Side-chain swaps in a minibinder against a minor tail protein

The target is a minor tail protein from Comamonadaceae.

Target sequence: MTVFKPPEAKQPWERMDYAVTYQDWLNGGDVLEDVDAFVECITDPADISLLVDGVEFTANTAKVWIAGGTAGNRYKVTVRSTTQQQRRDESEIIITVKEY

Starting binder sequence: GYSAELRDDGTVILRFPDGEELDIKDRRNPNAKPTAAWIKNDRLRLRYEDGPPYNFSISLENARRLLKLLKKQ

Predicted complex (target, then binder):
């Protein structure tokens, strides 16, 4: 499990992509087969305003597109992947939403 | 129910049970054209021709939330 903490906060209106690379983890010709993601608000469990508006992936890289969010809150995006050789990974992205 | 339509120009339309529609595009490569679009296990999936696996997915729940977000603009 790997936790990524992007250095810059997201603004609520922004639509941003966050990448997870699997090149160092994948070997022996293995490739991604499926990638999914879901969001939890760490600072307010009732907040469902940050959403995954799409997950794209190639053989070794996933992009998770994120929209929305409430200023002042922090979110955990869990990215779950499986490979053609049946490896499984779970990575987390910590996103802080702020408004300037 | 939900349905997915792949048009000749590569546009994918997700149709909601209430008749609303959401246009889905691959953001990694906006010129790429999907070869298939389908719904299974509460997700919209897109397949592309160029190499495995160029795939896109979005859950139907997140697609509805995205539609609501875009309509507030």

All structures and binding effects described here are predicted by computation, and none has been measured.

What does L66->R do in the binder's helix? The starting design has no reliable placement on the target, so L66 has no contacts to report.

Result: The variant outperforms the start in silico and becomes the current lead. R66 forms a salt bridge with target D53 and hydrogen-bonds to its backbone. Leucine's side chain can do neither, and these interactions probably outweigh the repulsion from target R15 nearby.

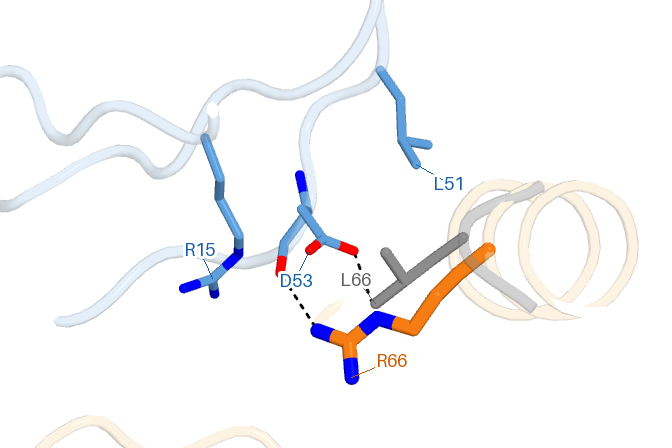
L66->R near target R15, L51 and D53, with the old side chain gray, the new one orange and target residues blue. The close-ups each come from a single predicted structure, whose polar contacts are dashed; the text follows the consensus of the predictions, so the two can differ.

How does R65->Y fare next door? Binder R65 hydrogen-bonds to the backbone of target I48 and L50 and rests against L51.

Result: The swap is predicted to be very harmful, and R65 stays. The binder no longer settles into a clear position. A rigid tyrosine with a single hydroxyl probably cannot reach the backbone oxygens that arginine's long, flexible side chain serves.

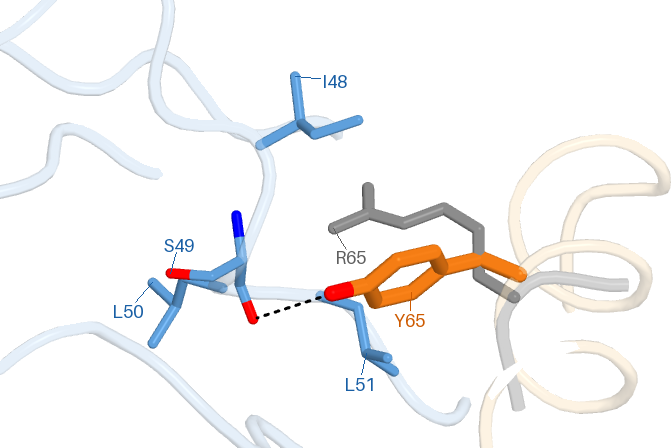
R65->Y beside target I48, S49, L50 and L51.

What happens with N62->I in the same helix? Binder N62 lies against target L51 and V52 and hydrogen-bonds to the V52 backbone.

Result: This variant underperforms the current lead by a wide margin in silico. No dependable complex emerges. Although the target neighbours are hydrophobic, their backbone is polar, and isoleucine likely leaves it without a hydrogen-bond partner.

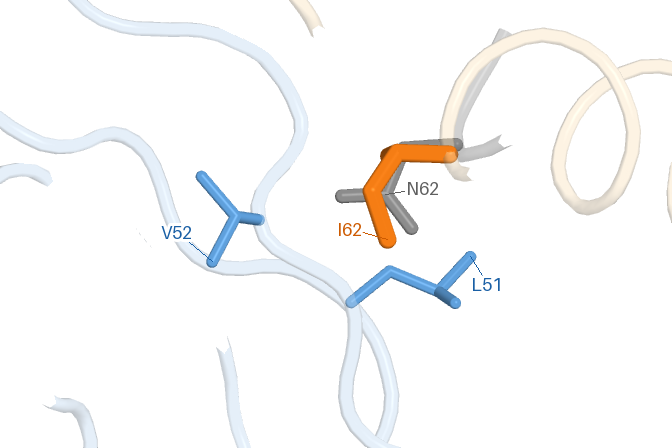
N62->I beside target L51 and V52.

What about N62->Y? A large ring bearing a hydroxyl now replaces the binder amide that touches target L51 and bonds to V52.

Result: The predicted harm is large, so N62 remains. The binder's placement is again uncertain. Tyrosine can form hydrogen bonds, but its hydroxyl probably sits too far out to reproduce the one asparagine makes.

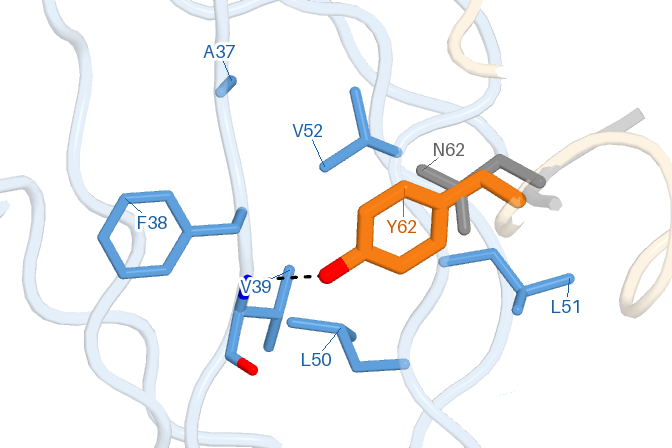
N62->Y with target A37, F38, V39, L50, L51 and V52.

What is the effect of R45->Y on one of the binder's strands? R45 forms a salt bridge with target D34.

Result: In silico, the variant falls far below the current lead and is dropped. It has no well-defined position on the target. Neutral tyrosine cannot replace the charge pair, which suggests that this bridge helps hold the binder in place.

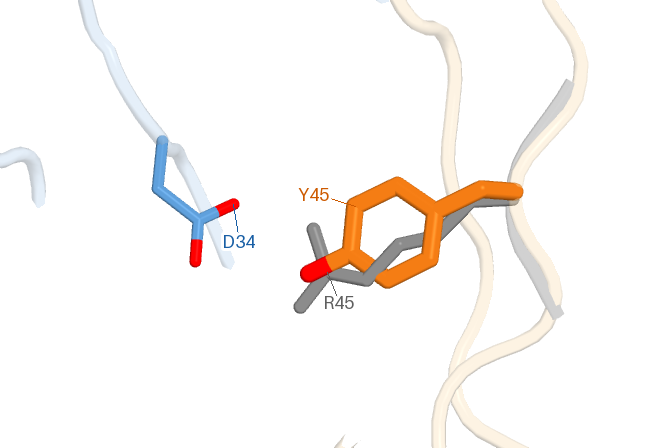
R45->Y near target D34, with the variant overlaid on the earlier design's pose.

How does the design respond to N55->M? N55 sits on the binder strand that pairs with the target, where it touches target F57 and shares a backbone-to-backbone hydrogen bond with it.

Result: Methionine is predicted to be strongly harmful and is not kept. No trustworthy arrangement of the two chains remains. A backbone bond needs no particular side chain, so the trouble may be the fit of a longer, nonpolar group beside target F57.

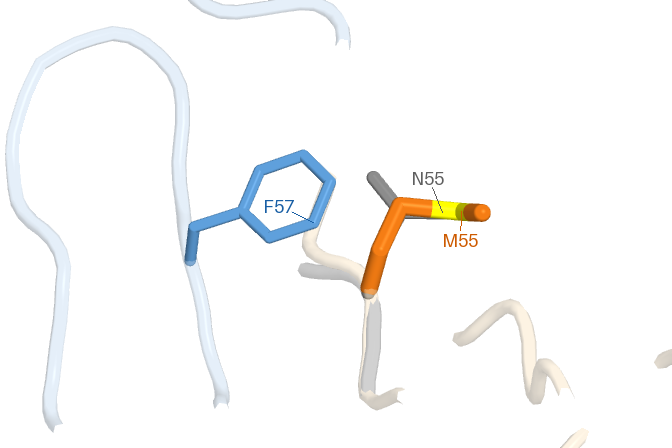
N55->M next to target F57.

Does P52->I make a difference? P52 lies in the binder loop leading into the pairing strand and makes no consistent contact with the target.

Result: The variant greatly outperforms the current lead in silico and takes its place, carrying L66->R/P52->I. I52 rests against target T58, and binder Y54 gains a contact with that residue too. The branched side chain probably adds useful packing, while removing proline may let the neighbouring strand lie closer.

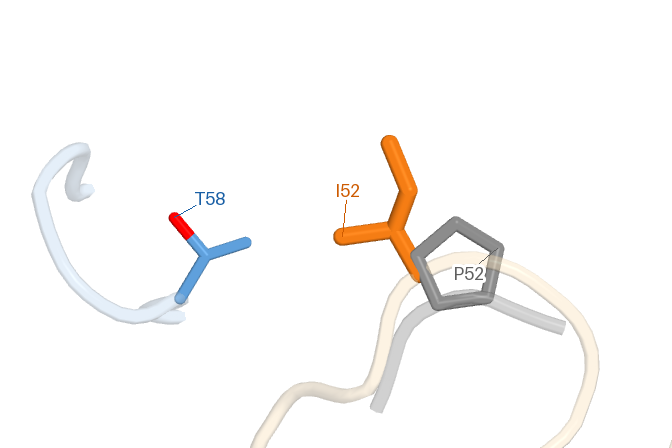
P52->I next to target T58.

What does R27->F bring to another binder loop? R27 has no lasting partner on the target.

Result: The swap is predicted to do substantial harm, and R27 is retained. F27 only grazes target R15 and D53, charged residues that likely offer an oily ring little. Such faint contacts do not explain the size of the loss.

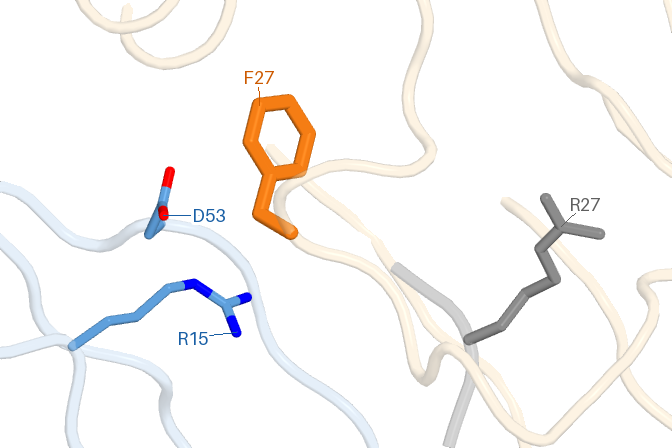
R27->F near target R15 and D53, with the old binder overlaid on the new pose.

What follows from F56->T in the pairing strand? The ring of binder F56 lies over target G54 and E56.

Result: This variant underperforms severely in silico and is set aside. The binder loses its defined placement. Glycine has no side chain, so target G54 leaves room for a broad ring. Threonine suits strands but is probably too small to fill that space.

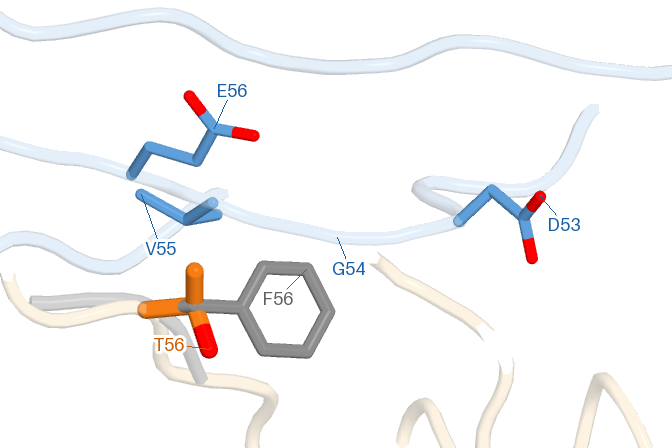
F56->T across from target D53, G54, V55 and E56.

How does the reversal R66->L behave now that binder I52 is present? R66 engages target D53 through both a salt bridge and a hydrogen bond to its backbone, while sitting near target R15.

Result: The reversal is predicted to be harmful, so the current lead keeps R66. L66 finds no regular partner, and binder R27 now touches target R15, bringing two positive charges together. The bonds to target D53 appear to matter even with the improved loop.

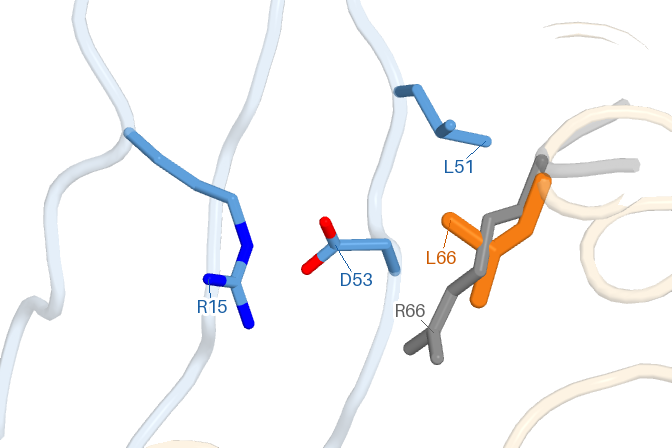
R66->L near target R15, L51 and D53.

What comes of S57->M, further along the pairing strand? The backbone of binder S57 hydrogen-bonds to that of target V55.

Result: The variant trails the current lead by a large margin in silico, and S57 stays. M57 keeps the backbone bond and adds a contact with target F57, so the contacts alone do not account for the drop. One possibility is that the longer side chain crowds the paired strands.

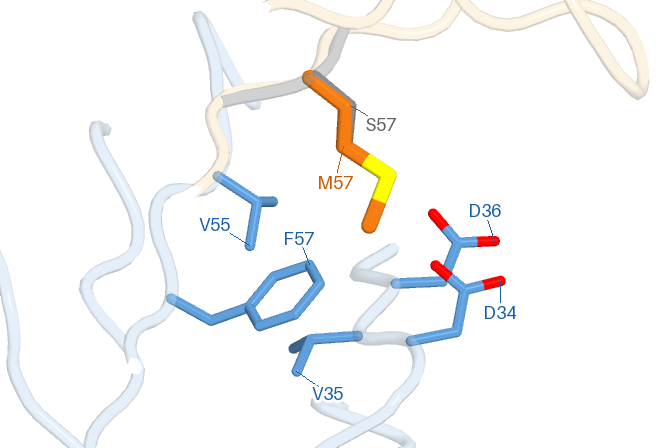
S57->M with target D34, V35, D36, V55 and F57.

Where does N55->S leave the design? Binder N55 leans on target F57, and their backbones share a hydrogen bond.

Result: Serine is predicted to be helpful, and the current lead becomes L66->R/P52->I/N55->S. S55 makes the same contacts as asparagine, so they give no direct explanation. Taken with the methionine variant at this position, the gain suggests that a small polar side chain fits most easily.

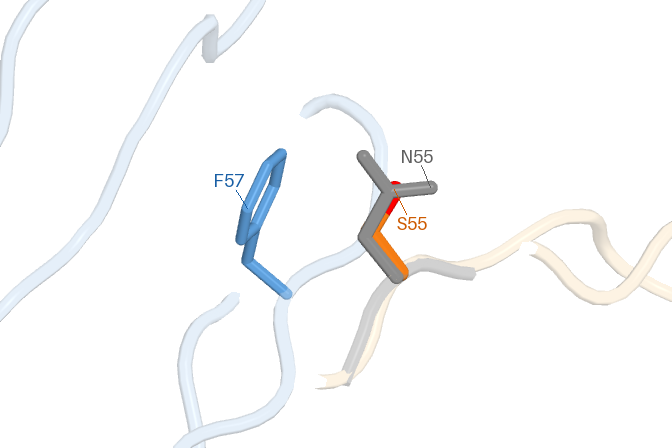
N55->S next to target F57.

How does R28->N play out? This binder loop arginine forms a salt bridge with target E56 but also lies close to the positive charge of target K63.

Result: The variant underperforms in silico and is not carried forward. N28 touches target W65 instead. Losing the salt bridge seems to cost more than the new contact and the relief from repulsion return.

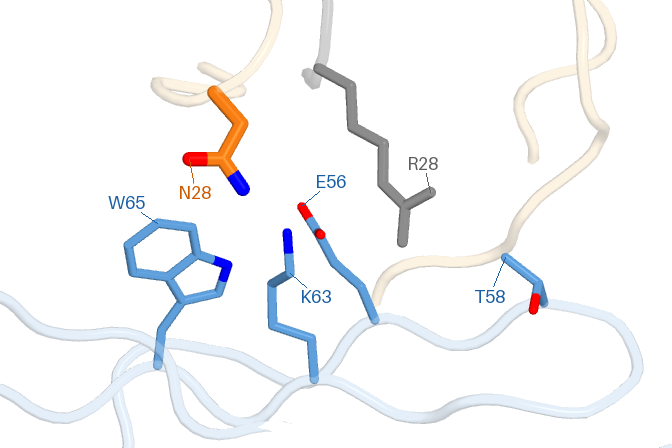
R28->N with target E56, T58, K63 and W65.

What does R66->K do, trading one positive side chain for another? Binder R66, close to target R15, bonds to both the side chain and the backbone of target D53.

Result: The swap is predicted to be highly harmful, and arginine stays. K66 touches target D53 and keeps the salt bridge, still near target R15, but the hydrogen bond to the backbone is gone. Charge alone appears insufficient: arginine's broad tip can serve both acceptors more readily than lysine's single amine.

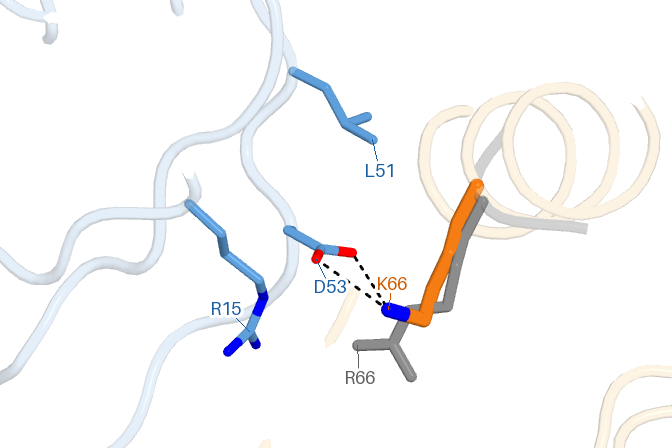
R66->K near target R15, L51 and D53.

How does a compact hydrophobic residue do in N62->V? In the current lead, binder N62 contacts target L51 and hydrogen-bonds to the backbone of target V52.

Result: Valine underperforms heavily in silico and is rejected. As with isoleucine and tyrosine, the binder cannot be placed with confidence. The likely common cause is the loss of a short amide positioned to meet the target backbone.

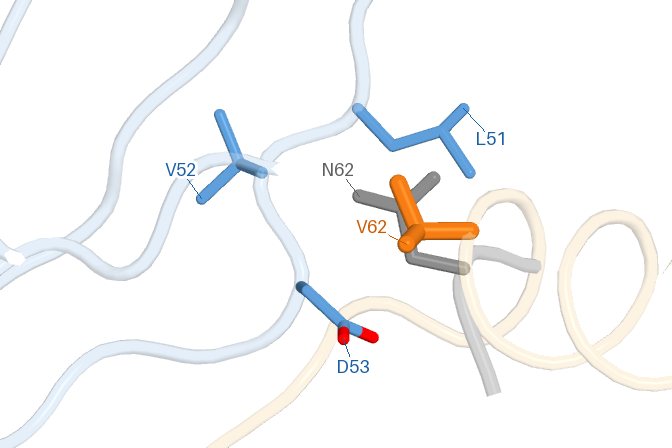
N62->V beside target L51, V52 and D53.

What is the outcome of R65->H? In the current lead, binder R65 lies along target L51 and donates a hydrogen bond to the backbone of target I48.

Result: Histidine is predicted to be very harmful, leaving the current lead unchanged. H65 still touches target L51 but makes no bond to I48. Binder N62 gains a contact with target V52, while binder Y54 loses one with target E56. Like tyrosine, histidine probably lacks the flexible reach this site calls for.

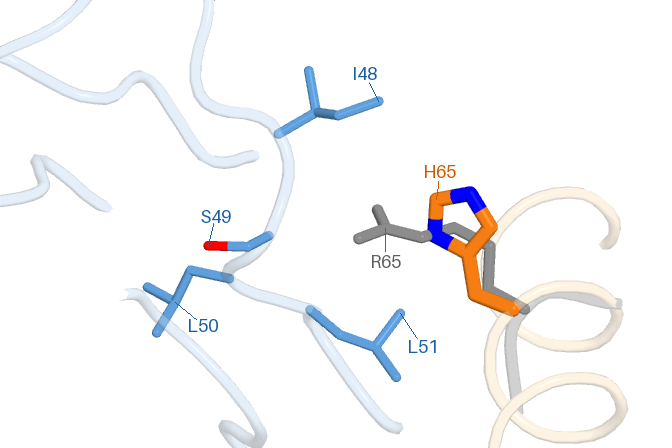
R65->H beside target I48, S49, L50 and L51.

The best design overall carries P52->I/N55->S/L66->R. It far outperforms the start in silico, and its interface is predicted with confidence.

Final binder sequence: GYSAELRDDGTVILRFPDGEELDIKDRRNPNAKPTAAWIKNDRLRLRYEDGIPYSFSISLENARRRLKLLKKQ

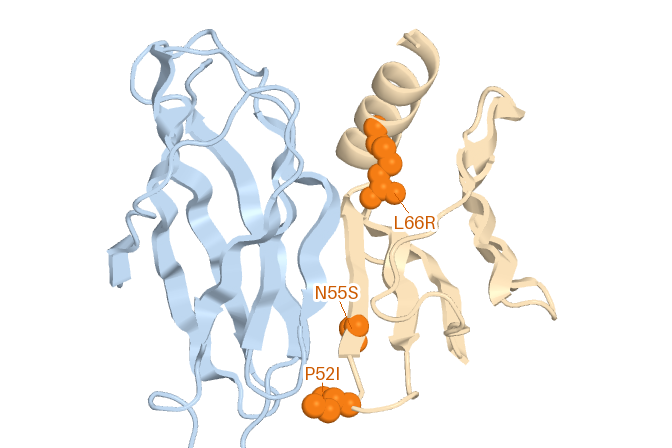
The final complex, with the target pale blue, the binder pale orange and the side chains that differ from the start as orange spheres.

The predictions favor a binder that pairs a strand with the target, joining the backbones of binder S55 and S57 to target F57 and V55. Both binder positions do best with serine and poorly with methionine. Packing comes from an aromatic ring at binder position 56 over target G54 and E56, and from binder I52 and Y54 against target T58. Binder I58 also touches target D53 and G54, though no swap tests it.

In the binder's helix, the predictions favor side chains that hydrogen-bond to the target backbone: N62 to target V52, R65 to target I48, and R66 to target D53, with which it also pairs its charge. Other acidic target residues are met by binder arginines, D34 by R45, E56 by R28, and D36 by the untested R43. The swaps to avoid, as modelled, are those that give up these salt bridges or backbone bonds, even lysine for arginine at binder position 66, along with shrinking binder F56 or putting phenylalanine at binder position 27.